Scientist: The chemical problem is a patch of helices and loops where greasy side chains lie among polar and charged ones, so a binder has to cover the former without stranding the latter. The target is a bacterial Wzy polymerase domain-containing protein, possibly just one domain of it, and the binder is a nanobody.

Target: NYVLTQFEQSQPLNPELLKNVTNPLVWQDRFDWDIYSTYLNIGLHEQKAELIQPYIDWSLQIIQHKPRPAFYSNLILAYQGLGDTSRAQQIRREAEFLFPNQDFSTVQY

Starting nanobody: QVQLQESGGGLVQPGGSLRLSCAASGTILKDNLTGWYRQAPGKERELVASISSSGIPIYAESVEGRFTISRDNVKNTLYLQMNSLKPEDTAMYYCRDIKVSSWGQGTQVTVSS

The predicted pose of the binder on its target:
């Protein structure tokens, strides 16, 4: 699946890299889809909310101006990973509204 | 109970302008993600523009800089100002509110010399 594939492409966790990913200033200065997706994958796999929530906060700001299907897919997974089924369903409805020709029904944690 | 009524379409020459209106009853547009879609013959329906409850607009790349979405919260009406119209903009246009599952009848825009 998409989340596991990105995790398998990552090097073993480096404590300094993990510190950088959880630092809001580093995230604002060094956006990288591969990095964000990797940390979300790790957070979902290891059930670490501290890796999931910062991704959510950052990506919600991005999609206000530049929505893309992959951001919404990851947000659905992220909220499902936190157990927030209500927010995950809301994000799915927004994704289907904004991208009516994309299929989000298979996006499951 | 919820009704969305599109209007303002018509026949215009390339480079012309039209303003589409979407009058709503049974839902409060300012509270919801709302938007305009279009469908040309033989093509899939596509999002043209949306506006969030906080007023942030988003546009399809093909219309950026030419179309403007706006909302009159007093009249509970959504607008699409379309400038510099091209033949590629020819389509049936629909408005939607994220809380409403049904589609209206739409309003036809035809751009032709």
């Amino acid at each position: 699946n998409y989340v596991l594939t990105q995790f398998e492409q990552s090097q073993p966790l480096n404590p300094e890299l993990l510190k950088n990913v959880t630092n809001p200033l580093v995230w604002q200065d060094r956006f990288d889809w591969d990095i964000y997706s990797t940390y979300l994958n790790i957070g979902l796999h290891e059930q670490k909310a501290e890796l999931i929530q910062p991704y959510i906060d950052w990506s919600l700001q991005i999609i206000q101006h530049k929505p893309r299907p992959a951001f919404y897919s990851n947000l659905i997974l992220a909220y499902q990973g936190l157990g927030d089924t209500s927010r995950a369903q809301q994000i799915r409805r927004e994704a289907e509204f904004l991208f009516p020709n994309q299929d989000f029904s298979t996006v499951q944690y | 109970q919820v009704q969305l009524q599109e209007s303002g379409g018509g026949l215009v020459q390339p480079g012309g302008s039209l303003r589409l209106s979407c009058a709503a009853s049974g839902t409060i547009l300012k509270d919801n993600l709302t938007g305009w879609y279009r469908q040309a013959p033989g093509k899939e329906r596509e999002l043209v523009a949306s506006i969030s409850s906080s007023g942030i607009p988003i546009y399809a790349e093909s219309v950026e800089g030419r179309f403007t979405i706006s909302r009159d919260n007093v009249k509970n009406t959504l607008y699409l100002q379309m400038n510099s119209l091209k033949p590629e903009d020819t389509a049936m246009y629909y408005c939607r509110d994220i809380k409403v599952s049904s589609w209206g009848q739409g309003t036809q825009v035809t751009v032709s010399s």

Numbering runs sequentially along each chain, with no antibody scheme. What holds the two together?

Colleague: Every structure and outcome here is computed, with the interface judged from predictions rather than measurements. The binder's Leu33, Tyr37, Leu47, Arg96 and Ile98 gather around the target's Phe97 and Leu98. Its Glu44 and Arg45 hydrogen-bond to target Asn101, while CDR2 reaches target Gln64 and Pro67. Each mutant is compared with the template, the best design up to that point.

Scientist: Binder Ile56, in CDR2, rests against target Gln64. Does p.Ile56Leu improve binding?

Colleague: No, predicted binding is worse. Leucine still meets Gln64, so the contacts don't explain the loss. Isoleucine's branching may simply fit better.

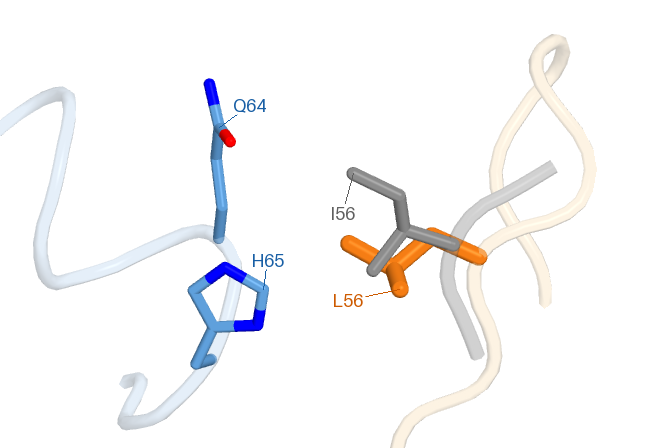
The p.Ile56Leu substitution near target Gln64 and His65, with the old side chain gray, the new one orange and target residues blue. Here and below, any dashes link polar atoms that lie close in one sampled model; the description keeps to bonds found in a majority of the models.

Scientist: Ile98, in the binder's CDR3, lies against target Arg93, Glu94 and Phe97. With p.Ile98Asp, would the complex be more or less stable?

Colleague: Much less stable, as modelled, and no reliable binding arrangement emerges. Arg93 might look like a partner for aspartate, but the substitution probably removes cover from Phe97 and brings negative charge close to Glu94.

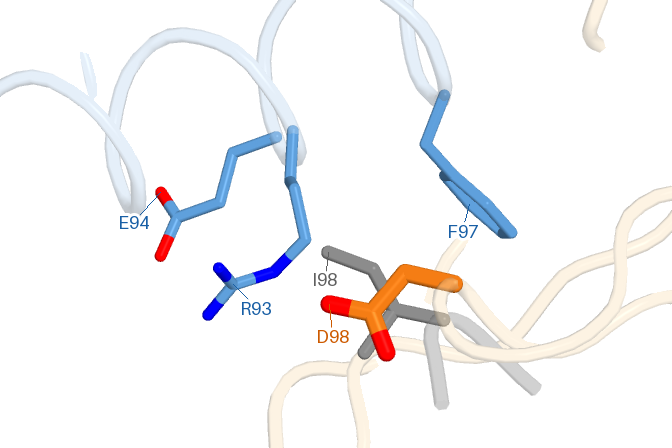
The p.Ile98Asp substitution beside target Arg93, Glu94 and Phe97.

Scientist: Binder Leu33, in CDR1, touches target Phe97 and Leu98. After p.Leu33Phe, does binding go down?

Colleague: Yes, the prediction falls sharply, and the nanobody cannot be placed with confidence. The side chain remains hydrophobic, so I suspect the rigid ring is the wrong shape for this space.

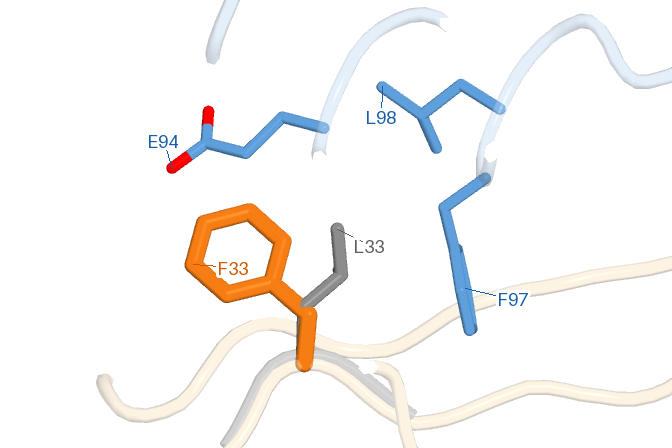
The p.Leu33Phe mutant laid onto the template's pose, with target Glu94, Phe97 and Leu98.

Scientist: Does p.Leu33Ala, at that same contact with Phe97 and Leu98, improve binding?

Colleague: No, it is predicted to be far worse, again without a trustworthy pose. A lone methyl group probably leaves a gap where leucine covers the two hydrophobic residues.

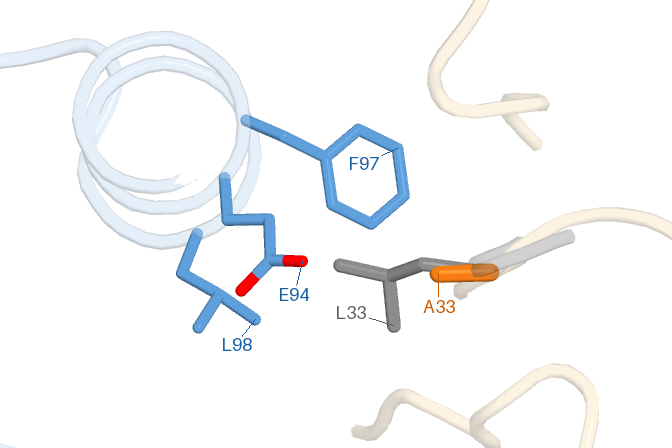
The p.Leu33Ala substitution beside target Glu94, Phe97 and Leu98.

Scientist: And if p.Leu33Val replaces that leucine, is the complex more or less stable?

Colleague: Far less stable in the prediction, with the docking uncertain. Valine is shorter and branches nearer the backbone. Together, these mutants suggest that the position needs leucine's particular reach and shape.

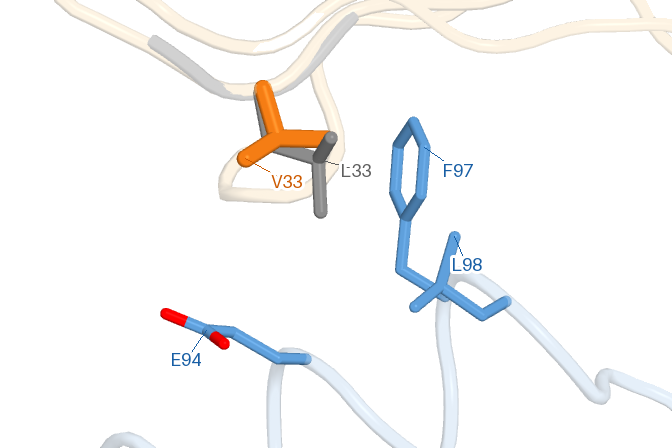
The p.Leu33Val mutant superimposed on the template's pose, with target Glu94, Phe97 and Leu98.

Scientist: Back to binder Ile98, against target Arg93, Glu94 and Phe97. Does binding drop after p.Ile98Tyr?

Colleague: Yes, the computed drop is large, and no dependable pose is found. Tyrosine could in principle stack with Phe97, but may be too bulky here. With aspartate also faring badly, a compact nonpolar side chain seems preferred.

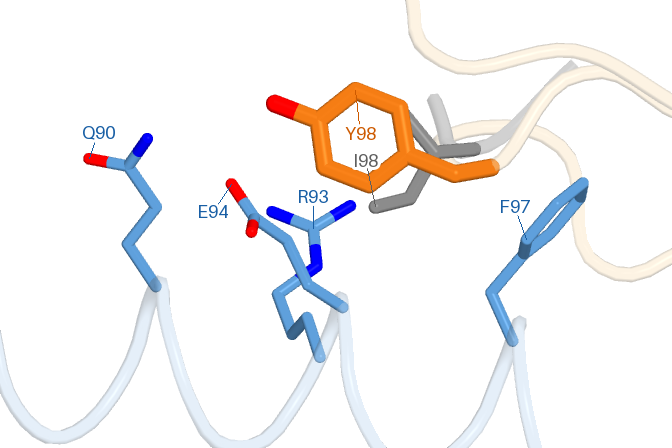
The p.Ile98Tyr substitution near target Gln90, Arg93, Glu94 and Phe97.

Scientist: Binder Ile58, in CDR2, leans on target Pro67. Does p.Ile58Asn improve binding?

Colleague: Yes, predicted binding improves, and this mutant becomes the template. Asparagine keeps the Pro67 contact without gaining a partner, so the contacts leave the reason open. A small amide may suit the polar backbone nearby better than a hydrocarbon does.

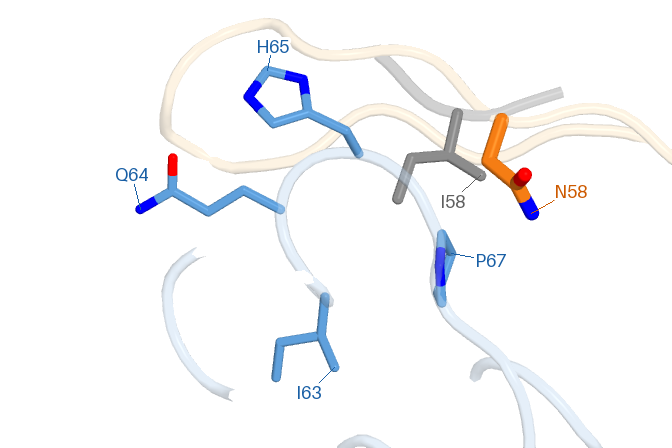
The p.Ile58Asn substitution near target Ile63, Gln64, His65 and Pro67.

Scientist: Ser50, also in the binder's CDR2, only grazes target Leu98. Would p.Ser50Trp make the complex more or less stable?

Colleague: Less stable, according to the model. Tryptophan does press against Leu98, but binder Ile56 loses target Gln64, and binder Asn58 loses target Pro67. The large ring probably props the rest of CDR2 away from the surface.

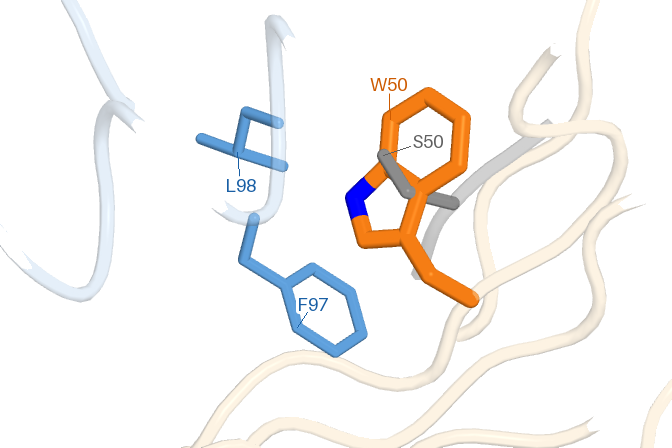
The p.Ser50Trp substitution beside target Phe97 and Leu98.

Scientist: Does binding go down when p.Ser50His replaces that lightly touching serine?

Colleague: Yes, it is expected to weaken. Histidine also makes fuller contact with Leu98, this time with no evident losses elsewhere, so the cause is unclear. Both rings may be awkward in a space that accommodates serine.

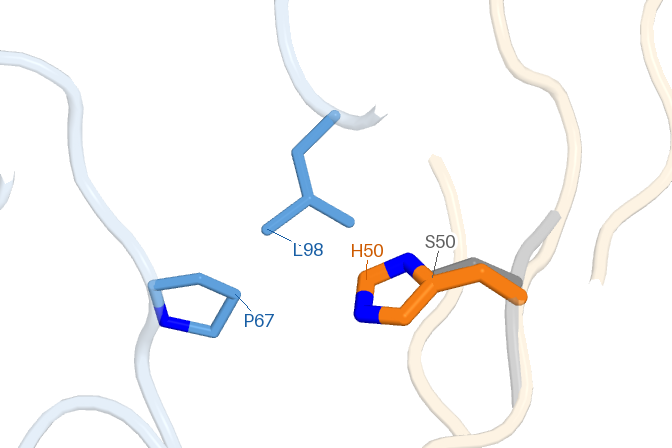
The p.Ser50His substitution near target Pro67 and Leu98.

Scientist: The template's Asn58 sits against target Pro67. Does p.Asn58Arg improve binding?

Colleague: No, the prediction is worse, so asparagine stays. Arginine hydrogen-bonds to the backbone of target Gln64 and His65 and lies against His65 and Pro67, but binder Ile56 loses its contact with Gln64. The new bonds may not repay that displacement and the cost of immobilizing a long, charged side chain.

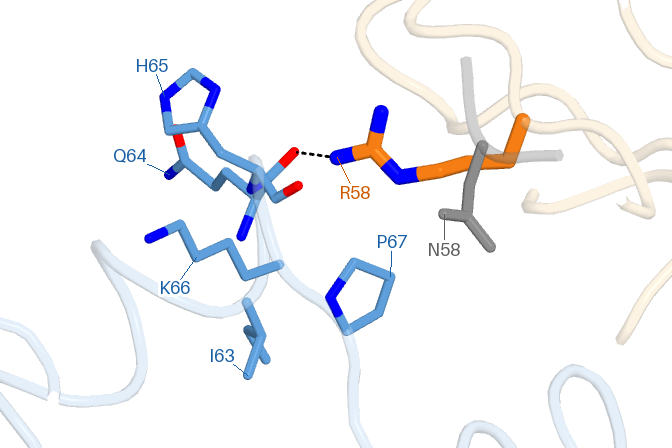
The p.Asn58Arg substitution along target Ile63, Gln64, His65, Lys66 and Pro67.

Scientist: In this template, binder Ile56 touches both Gln64 and His65 of the target. Is the complex more or less stable with p.Ile56Asn?

Colleague: It is modelled as less stable. Asparagine stays against Gln64 and hydrogen-bonds to its backbone, but no longer touches His65. Isoleucine's close fit seems to be worth more than that polar bond.

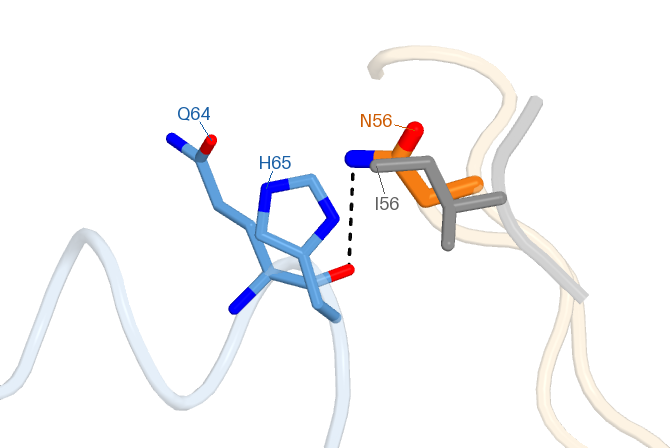
The p.Ile56Asn substitution beside target Gln64 and His65.

Scientist: Binder Asp97, in CDR3, just brushes target Phe97. Does binding fall after p.Asp97Ile?

Colleague: Yes, predicted binding falls. Isoleucine is no more engaged with Phe97 than aspartate is, so the added hydrophobic surface appears to buy little. Aspartate may help shape the binder's loop, though the contacts cannot tell us.

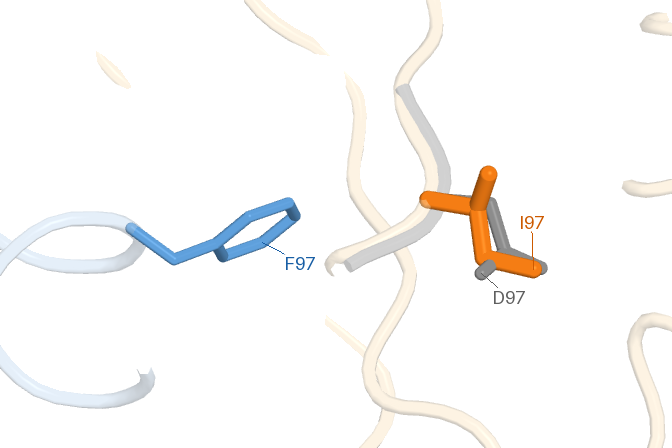
The p.Asp97Ile substitution in the binder, shown with target Phe97.

Scientist: Thr34, in the binder's CDR1, also has only a glancing contact with Phe97. Does p.Thr34Ile improve binding?

Colleague: No, computed binding is weaker. The contact remains marginal, and binder Glu44 loses its hydrogen bond to target Asn101. That loss elsewhere suggests a shift in how the nanobody sits.

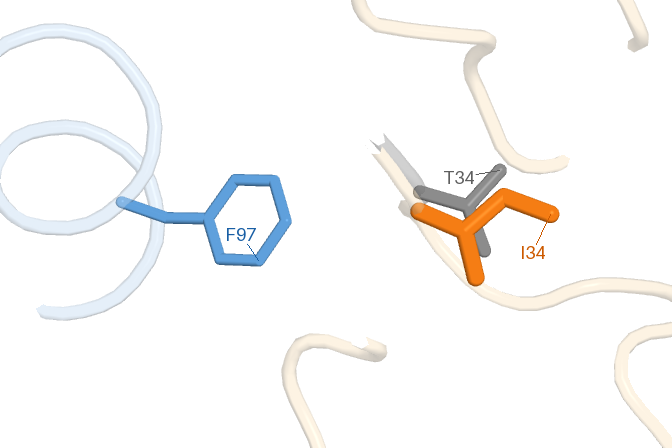
The p.Thr34Ile substitution, shown with target Phe97.

Scientist: Next door, binder Gly35 scarcely meets Phe97. Would the complex be more or less stable with p.Gly35Val?

Colleague: Much less stable, the model suggests, and it offers no convincing pose. Glycine's lack of a side chain may be what leaves room for Phe97. Valine could crowd that space or disturb the binder's own fold.

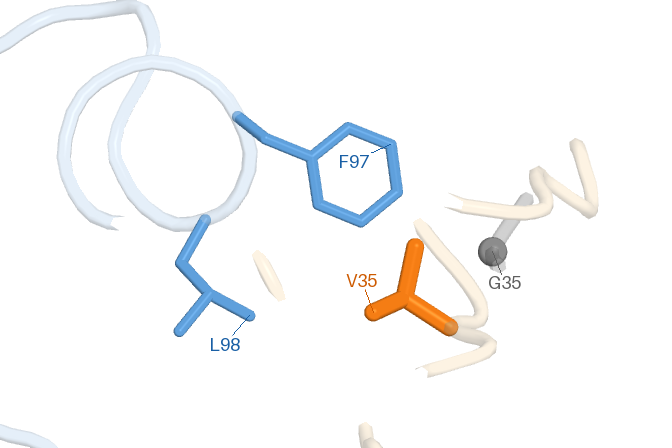
The p.Gly35Val substitution near target Phe97 and Leu98.

Scientist: Binder Ser52, in CDR2, has no consistent contact with the target. After p.Ser52Phe, does binding go down?

Colleague: No, predicted binding rises greatly, and this becomes the template, with Asn58 retained. The ring lies against target Gln64 and Leu98. Binder Ser54 also gains a hydrogen bond to Gln64, and binder Asn58 gains one to its backbone. Phenylalanine probably fills vacant space between these two parts of the site and steadies CDR2 so that its polar groups can pair up.

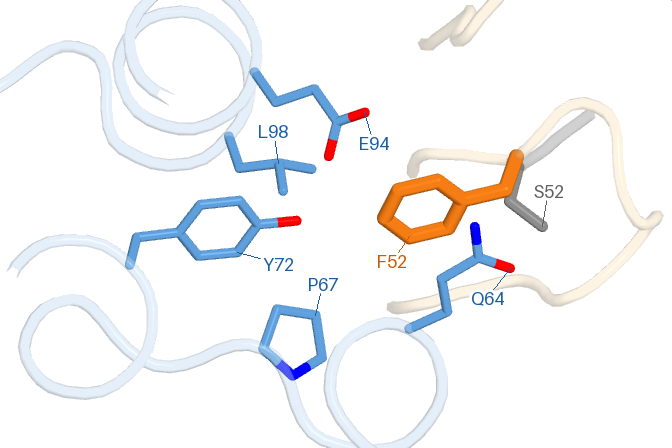
The p.Ser52Phe substitution among target Gln64, Pro67, Tyr72, Glu94 and Leu98.

Scientist: With Phe52 present, binder Ile56 still rests on target Gln64 and His65. Does p.Ile56Arg improve binding?

Colleague: No, it is predicted to be far worse. Arginine touches the same two residues, so the contacts alone don't account for it. Its charge gains no evident partner, and like leucine and asparagine, it may fail to reproduce isoleucine's fit.

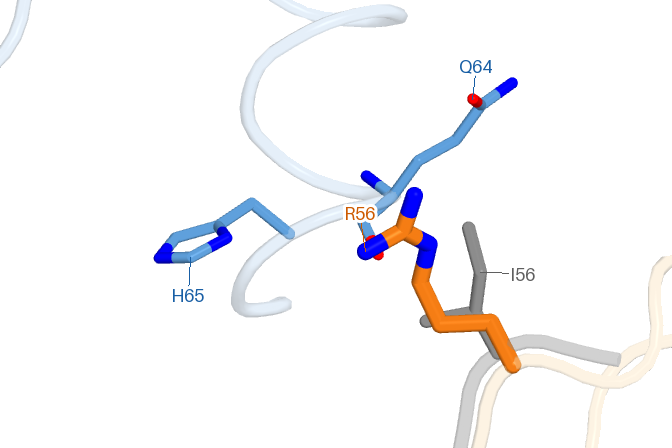
The p.Ile56Arg substitution beside target Gln64 and His65.

Scientist: Binder Leu33 now touches target Glu94 as well as Phe97 and Leu98. On this template, does p.Leu33Val make the complex more or less stable?

Colleague: Less stable, as predicted. This time a pose survives, perhaps supported by the changes in CDR2. Valine keeps only Phe97, losing Glu94 and Leu98, which supports the idea that it is too short.

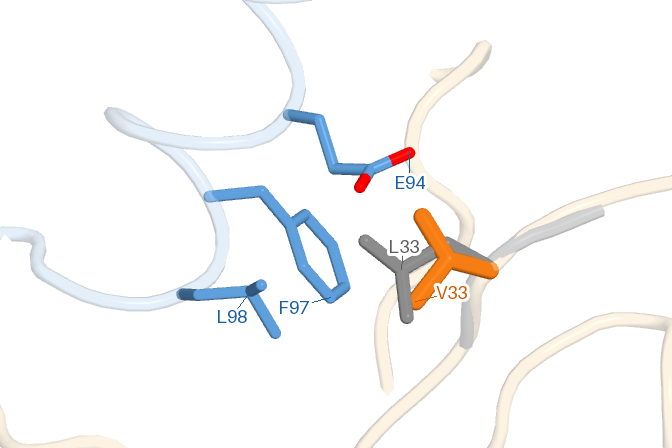
The p.Leu33Val substitution beside target Glu94, Phe97 and Leu98.

Scientist: Which design comes out best overall?

Colleague: The one carrying p.Ser52Phe/p.Ile58Asn. It is predicted to bind far better than the starting nanobody, and its interface is modelled with confidence, although real binding remains unknown.

Final nanobody: QVQLQESGGGLVQPGGSLRLSCAASGTILKDNLTGWYRQAPGKERELVASIFSSGIPNYAESVEGRFTISRDNVKNTLYLQMNSLKPEDTAMYYCRDIKVSSWGQGTQVTVSS

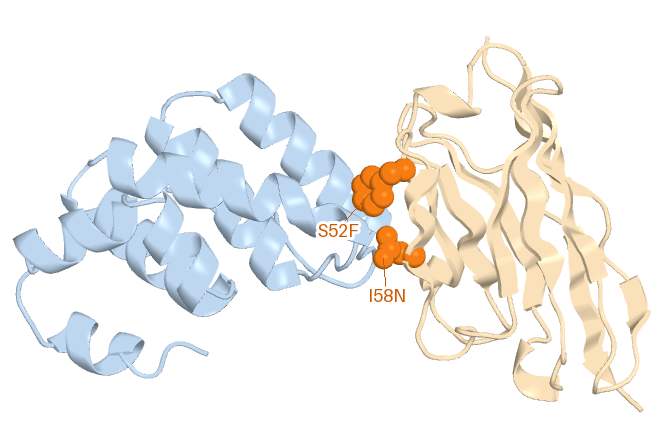
The whole final complex, with the target pale blue, the binder pale orange and the side chains that differ from the start as orange spheres.

Scientist: So what does this target want from a binder?

Colleague: The predictions favor closely fitted hydrophobic cover for the target's Phe97 and Leu98. On the binder, that means leucine at 33, isoleucine at 98 and phenylalanine at 52, which reaches from target Leu98 across to Gln64. Around the target's Gln64, His65 and Pro67, they favor isoleucine at 56 and a small amide at 58, with binder Ser54 adding a hydrogen bond.

The binder's Tyr37 bonds to the backbone of target Phe97, its Glu44 and Arg45 bond to Asn101, and its Leu47 and Arg96 touch Leu98 and Phe97 respectively. None of those five is varied, so their individual importance is untested.

The predictions argue against shortening or enlarging binder Leu33, putting aspartate or tyrosine at 98, or placing arginine at 56 or 58. They also favor keeping Gly35 and Ser50 small and leaving Thr34 and Asp97 alone. Extra bulk appears to help where there is room for it, and a new contact or hydrogen bond is a poor trade when it costs the packing beside it.